Researcher: The surface this nanobody covers is a mostly helical patch of a TIGR02301 family protein from Methylobacterium, with hydrophobic side chains lying among charged ones.

The target sequence is: MTRGIITIALFSLLGSPLAAQEAPSEPGPPSQAERQRNNAAKLAGLVAFVDASCADLKSDPEKFQMAVTRLGVDPDELTRGDLQLRAKAYTEIYQKDTEASCSRAAETFGASGKAIPGLIVRK

The starting nanobody is: EVQLVESGGGLVQPGRSLTLSCAASGFTVSDAWNGWYRQAPGKQRELVAAIGRSRTNYADSVKGRFTISRDNAKNSIYLQMNSLRPEDTALYYCAALKIGSGVKAYWGQGTQVTVSS

Modelled complex:
Amino acid sequence: MTRGIITIALFSLLGSPLAAQEAPSEPGPPSQAERQRNNAAKLAGLVAFVDASCADLKSDPEKFQMAVTRLGVDPDELTRGDLQLRAKAYTEIYQKDTEASCSRAAETFGASGKAIPGLIVRK
Amino acid sequence: EVQLVESGGGLVQPGRSLTLSCAASGFTVSDAWNGWYRQAPGKQRELVAAIGRSRTNYADSVKGRFTISRDNAKNSIYLQMNSLRPEDTALYYCAALKIGSGVKAYWGQGTQVTVSS
């Protein structure tokens, strides 16, 4: 009875289903457009996190709209569907360490920030 | 409870002017990004003009002819449309973008502008 050995080998073999048409399908690097859409969702998750969780900070909707438009994303796309779900997932990541995330947002996106100056401002 | 109500559309001859109005309730227009969009039949909705805290922005096709403005006392956004052309014919929407516990966009029902001889 080789249940332990069979379990290891079977888990490895069963964990790799042999769907005939998947073998050559390496995930290529994401396109620039897909990276930009993901970055827009990340920004949407950040600004929502700041407004909800950072007591002395708020986001600037004009700066946010300009930033996501520059990424090729209509802000309306961030309010529904896949991009909304991605944005919510990023918000949850930031919430895992609220104090550190609020401090980094203010440093990175504040009036003297490097990325999008003034996206995050003090109330 | 956020509501945007457009008015001022109509049928006009080429070369004439119209002013569109957007009355907002449930938020303060000076705290949001606001825009006018238009959609012609069979086409995608496009941004025409936008007004934020301190800047305005215009689509190239309307620059110099259209002017967006804000009246904070009336909590309203306006679009002055001069030198109207048949290609300006569309349903015009007022929109607002707010951020809170999530990004939200709000739309009015639209006001029709038809430019025809």
């Amino acid at each position: 009875m080789t249940r332990g050995i069979i379990t290891i080998a079977l888990f490895s073999l069963l964990g790799s289903p042999l769907a005939a048409q998947e073998a050559p399908s390496e995930p290529g690097p994401p396109s620039q457009a897909e990276r930009q859409r993901n970055n827009a969702a990340k920004l949407a998750g950040l600004v929502a996190f700041v407004d909800a969780s950072c007591a002395d900070l708020k986001s600037d909707p004009e700066k946010f709209q300009m930033a996501v438009t520059r990424l090729g994303v209509d802000p309306d796309e961030l309010t529904r569907g896949d991009l909304q779900l991605r944005a919510k997932a990023y918000t949850e990541i930031y919430q895992k360490d609220t104090e550190a995330s609020c401090s980094r947002a203010a440093e990175t996106f504040g009036a003297s920030g490097k990325a999008i100056p003034g996206l995050i401002v003090r109330k | 409870e956020v509501q945007l109500v457009e008015s001022g559309g109509g049928l006009v001859q080429p070369g004439r002017s119209l002013t569109l109005s957007c009355a907002a309730s449930g938020f303060t227009v000076s705290d949001a990004w606001n825009g006018w969009y238009r959609q012609a039949p069979g086409k995608q909705r496009e941004l025409v003009a936008a007004i934020g805290r301190s800047r305005t922005n215009y689509a190239d096709s309307v620059k110099g002819r259209f002017t967006i403005s804000r009246d904070n006392a009336k909590n309203s956004i306006y679009l002055q449309m001069n030198s109207l052309r048949p290609e300006d014919t569309a349903l015009y929407y007022c929109a607002a973008l707010k951020i809170g516990s999530g990004v939200k966009a709000y739309w009015g029902q639209g006001t029709q502008v038809t430019v025809s001889s």

How do they meet?

Modeller: The complexes are predicted, and every effect on binding is computed from them rather than measured. Numbering runs sequentially along each chain, not by an antibody scheme. The binder's CDR3 lays L97, I99 and V103 around target F64. Binder W33 in CDR1 and R53 and R55 in CDR2 meet the stretch around target E62, while framework R45 and W107 reach target D76.

Researcher: What do S101L and G102P do together in CDR3?

Modeller: Predicted affinity is far lower. Binder S101 only grazes target A48 and A52, and G102 grazes A48, yet the variant cannot be placed reliably. Proline may restrict the loop, or leucine may crowd it.

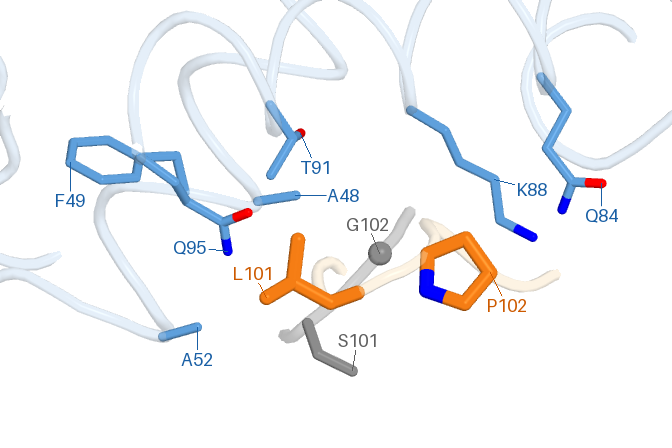
S101L and G102P near target A48 and A52, with old side chains gray, new ones orange and target residues blue. Throughout, dashed lines are the polar contacts of just the one model drawn; the text counts only contacts that most of the models share.

Researcher: And L97H, in the same loop?

Modeller: It is predicted to impair binding severely. The leucine rests against target F64, Q65 and P75, and with histidine no dependable pose emerges. A polar ring probably suits this largely hydrophobic spot poorly.

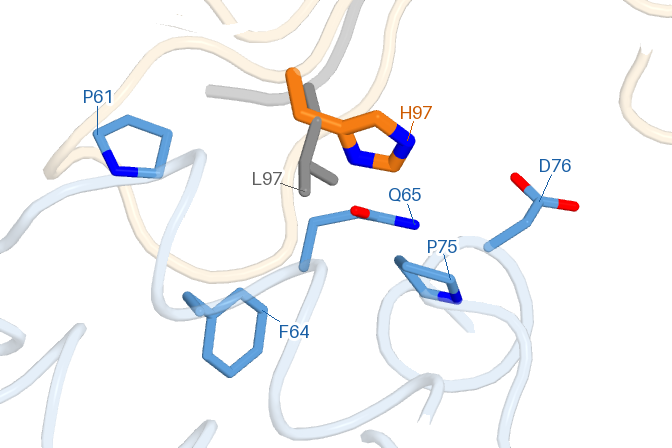
L97H, laid onto the earlier design's pose, beside target F64, Q65 and P75.

Researcher: How does S101Y fare?

Modeller: Computed binding goes down sharply. The serine's light touch on target A48 and A52 gives way to an uncertain complex. As with leucine, the loop may lack room for a large side chain here.

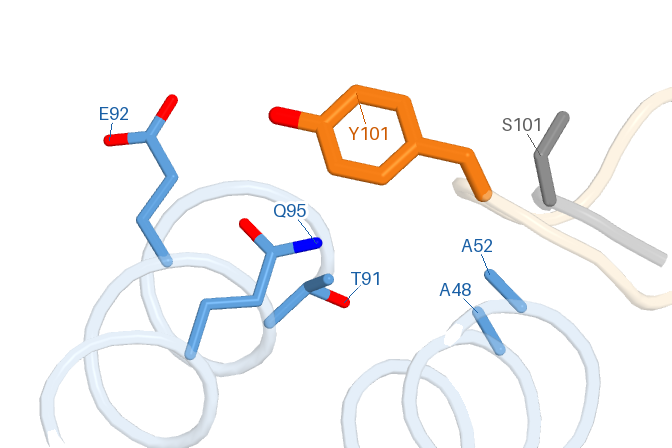
S101Y with target A48, A52, T91, E92 and Q95.

Researcher: What about W33F in CDR1 with R53S in CDR2?

Modeller: The calculation strongly disfavors the pair. Binder W33 lies against target P61, E62 and Q65 and hydrogen-bonds to Q65. Binder R53 forms a salt bridge with target D60 and a backbone hydrogen bond with E62. The variant has no clear placement. Phenylalanine lacks the ring NH and serine lacks the charge, so either loss could matter.

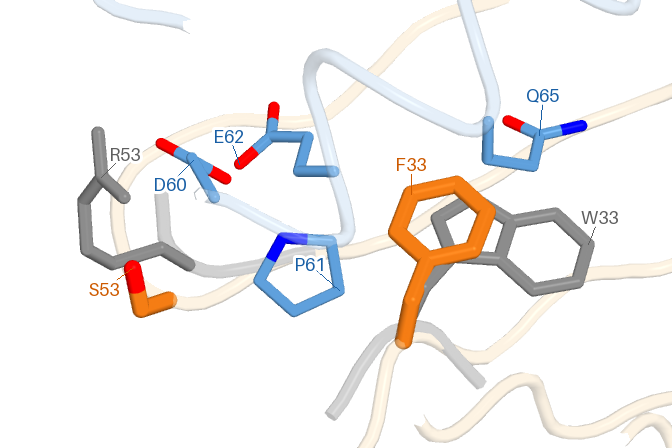
W33F and R53S with target D60, P61, E62 and Q65.

Researcher: Suppose W33S comes with V103T in CDR3.

Modeller: That is predicted to be very damaging, and the pose becomes unreliable. Serine cannot supply tryptophan's broad face, and threonine puts a hydroxyl where valine meets target A44 and F64. Both remove nonpolar surface, but their effects cannot be separated.

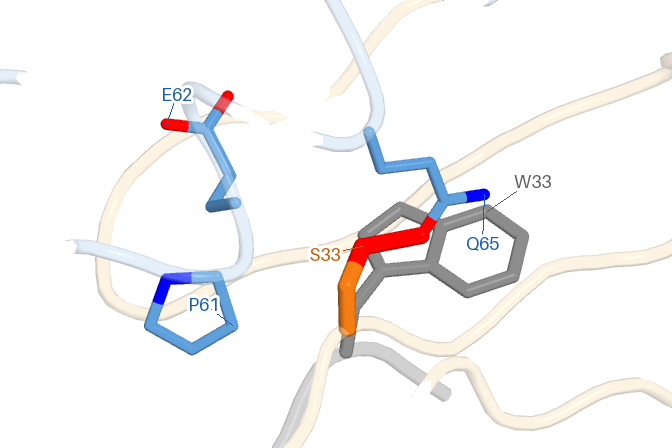
W33S beside target P61, E62 and Q65.

Researcher: And W33V with S101K?

Modeller: Predicted affinity is lower, again without a trustworthy pose. Valine probably cannot span target P61, E62 and Q65 as tryptophan does, while lysine brings a long, charged chain near target A48 and A52. Either could be responsible.

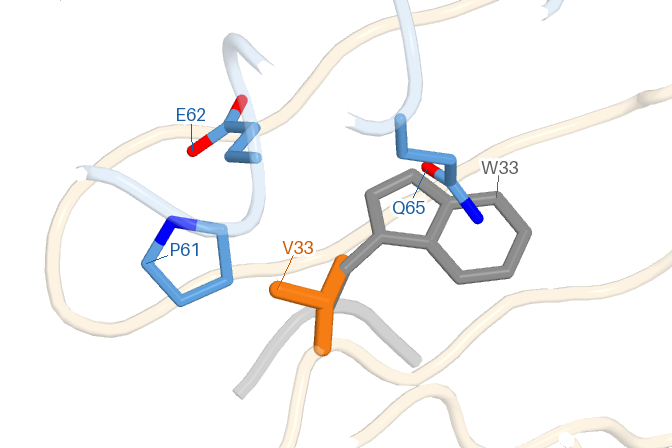
W33V with target P61, E62 and Q65.

Researcher: What does V103L do?

Modeller: Computed binding drops a long way. Valine fits against target A44 and F64, whereas the leucine design finds no convincing position. Both residues are hydrophobic, so size or branching seems to matter.

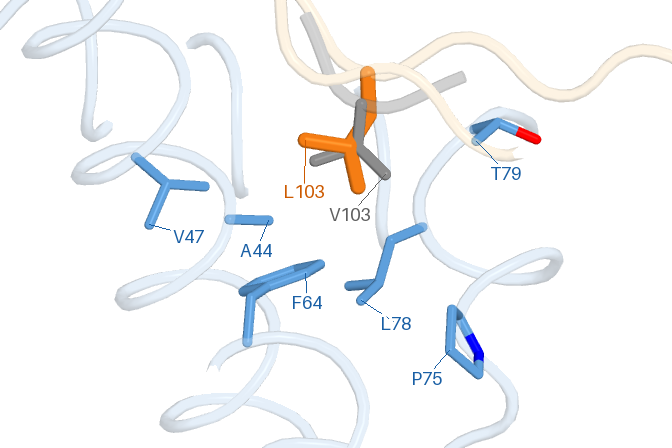
V103L among target A44, V47, F64 and L78.

Researcher: How about R55G in CDR2 with K98T in CDR3?

Modeller: The pair is predicted to improve binding and becomes the working design. Glycine gives up most of the arginine's contact with target E62, while neighbouring binder S54 gains backbone and side-chain hydrogen bonds to that glutamate. Neither lysine nor threonine at 98 touches the target consistently. This design alone cannot show which substitution helps.

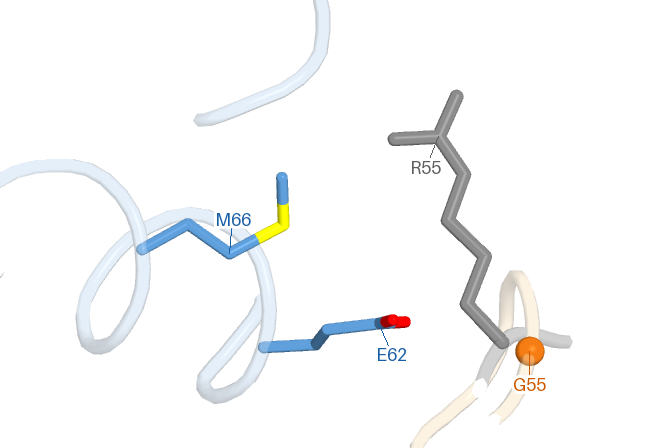
R55G with target E62 and M66.

Researcher: What happens with G55R, which puts the arginine back?

Modeller: Predicted affinity is higher, and this is now the working design. The arginine again lies against target E62, where its length and positive charge plausibly suit the glutamate. Only K98T now differs from the start, so the earlier gain appears to belong to it, though direct contacts do not explain why.

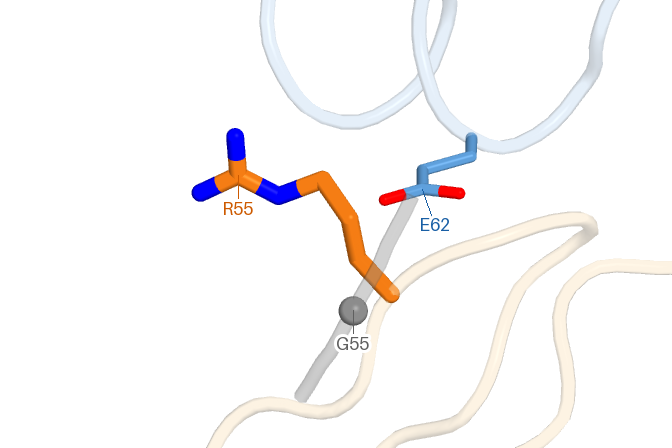
G55R beside target E62.

Researcher: And R55P at that position?

Modeller: It is heavily disfavored by the calculation. Proline loses the contact with target E62, and although binder T56 now meets E62 and W33 regains a hydrogen bond to Q65, these do not compensate. Proline's rigid backbone may distort CDR2, adding to the cost of losing arginine.

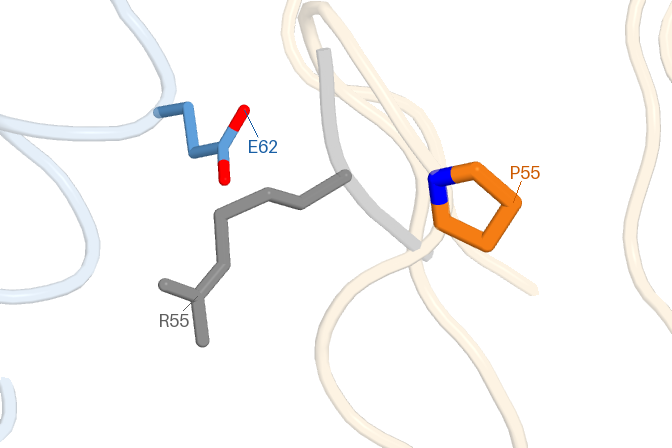
R55P beside target E62.

Researcher: What comes of A105R in CDR3?

Modeller: Computed binding goes up markedly, and the substitution joins K98T in the working design. Alanine only brushes target D76 and T79 in the preceding working design, whereas arginine lies along D76 and forms a salt bridge with it. That charge pairing is the likeliest reason. Elsewhere, binder D31 gains a salt bridge with target K58 and R55 reaches target M66, while L97 loses its contacts with F64 and Q65.

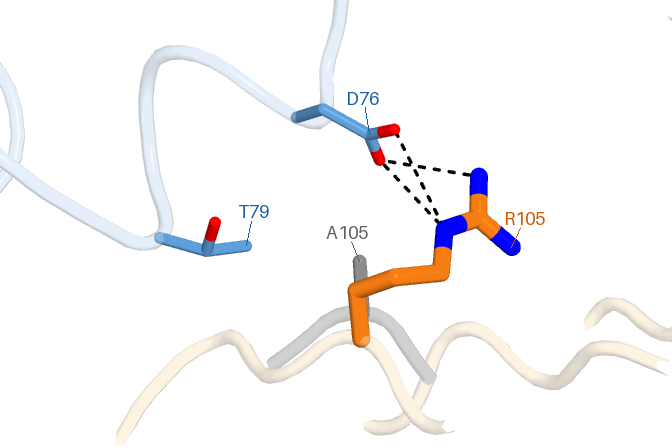
A105R with target D76 and T79.

Researcher: How do S54Y in CDR2 and K104Y in CDR3 fare?

Modeller: Together they are predicted to impair binding greatly. Y54 keeps the backbone hydrogen bond to target E62 and touches K63, but loses serine's other bond to E62. Position 104 stays peripheral, skimming target T79 and now Q84. Binder G100 also loses a backbone hydrogen bond to target D51. These losses may outweigh the new contacts of binder L97 with F64 and R105 with T79, but neither substitution is isolated.

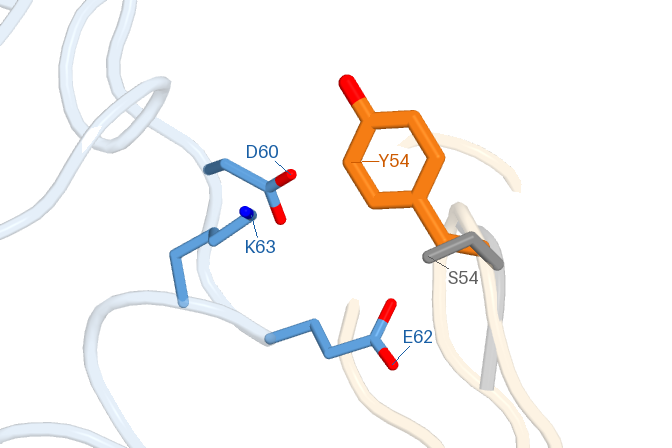
S54Y with target D60, E62 and K63.

Researcher: What about A32D in CDR1 with G100A in CDR3?

Modeller: Predicted affinity is much lower, and the binder's placement becomes uncertain. A32 sits at the edge of target P61, and G100 bonds through its backbone to target D51. Aspartate might be repelled by nearby acidic residues, or alanine might disturb a turn that needs glycine.

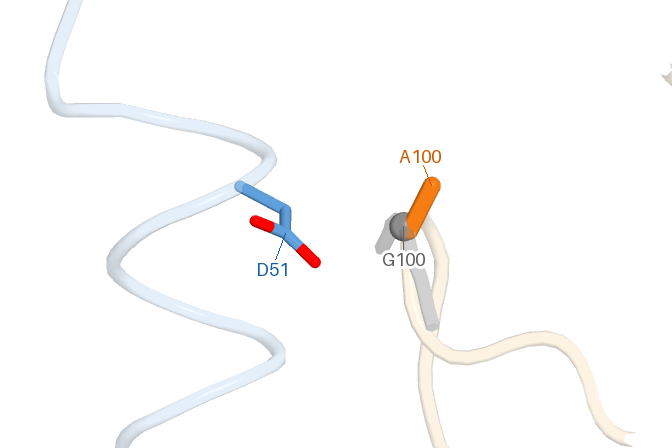
G100A beside target D51.

Researcher: And V103Y?

Modeller: It is predicted to be highly damaging. Valine's fit against target A44 and F64 is replaced by no reliable pose at all. Taken with leucine, this suggests a space too tight for larger side chains.

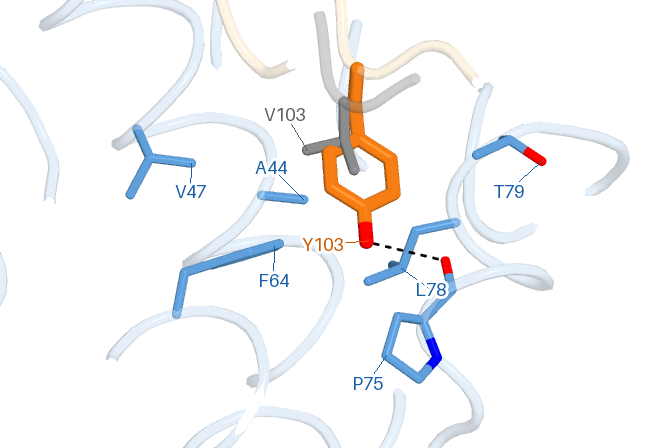
V103Y among target A44, V47, F64 and L78.

Researcher: What does I99H do in CDR3?

Modeller: Computed binding falls steeply. Isoleucine nestles among target V47, D51, P61 and F64. With histidine the binder is modelled in another pose, where H99 meets target A89 and I93 and hydrogen-bonds to E92 and, through backbone, K96. The original site probably accommodates a polar ring badly.

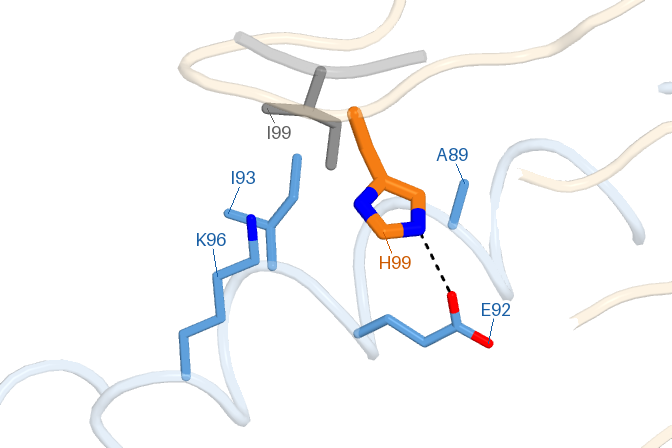
I99H, with the old binder laid onto the new pose, near target A89, E92, I93 and K96.

Researcher: How does G102P fare with R105L?

Modeller: The calculation disfavors them by a wide margin. The binder shifts position: P102 loses glycine's slight touch on target A48, and L105 lies against target N38 and R86 instead of pairing with D76. Losing the salt bridge may matter, but so may the proline, which also appears in an earlier disfavored pair.

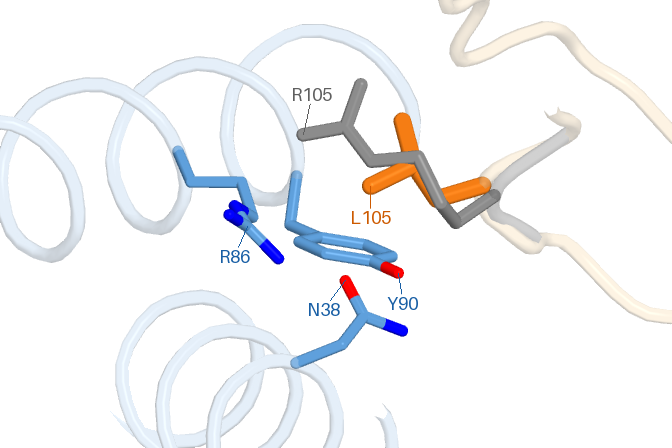
R105L, with the old binder laid onto the new pose, near target N38, R86 and Y90.

Researcher: Which design comes out best overall?

Modeller: The one carrying K98T and A105R. Its predicted affinity is far higher than the start's, and its interface is modelled with confidence.

Its sequence is: EVQLVESGGGLVQPGRSLTLSCAASGFTVSDAWNGWYRQAPGKQRELVAAIGRSRTNYADSVKGRFTISRDNAKNSIYLQMNSLRPEDTALYYCAALTIGSGVKRYWGQGTQVTVSS

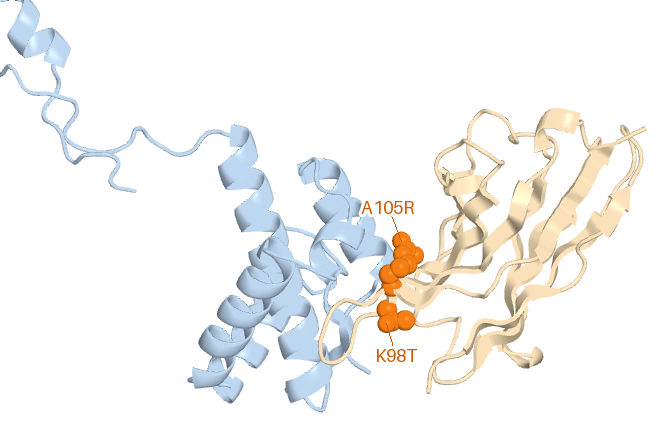
The whole final complex, with the target pale blue, the binder pale orange and the K98T and A105R side chains as orange spheres.

Researcher: So what does this target want from a binder?

Modeller: The predictions favor a closely fitted aliphatic centre: binder I99 and V103 around target F64, and L97 against target P75. Around it they favor complementary charges, with binder R105 at target D76, R53 at D60, R55 at E62 and D31 at K58. The best design also keeps binder W33 across target P61, E62 and Q65, and the hydrogen bonds of S54 to E62 and G100 to D51. Support for W33, R53, S54 and G100 comes only from paired substitutions, and D31 is never varied. Threonine is favored over lysine at 98 without an evident contact.

The predictions argue against histidine at binder 97 or 99, larger residues at 101 or 103, and proline at 55 and possibly 102, even where the original residue hardly touches the target.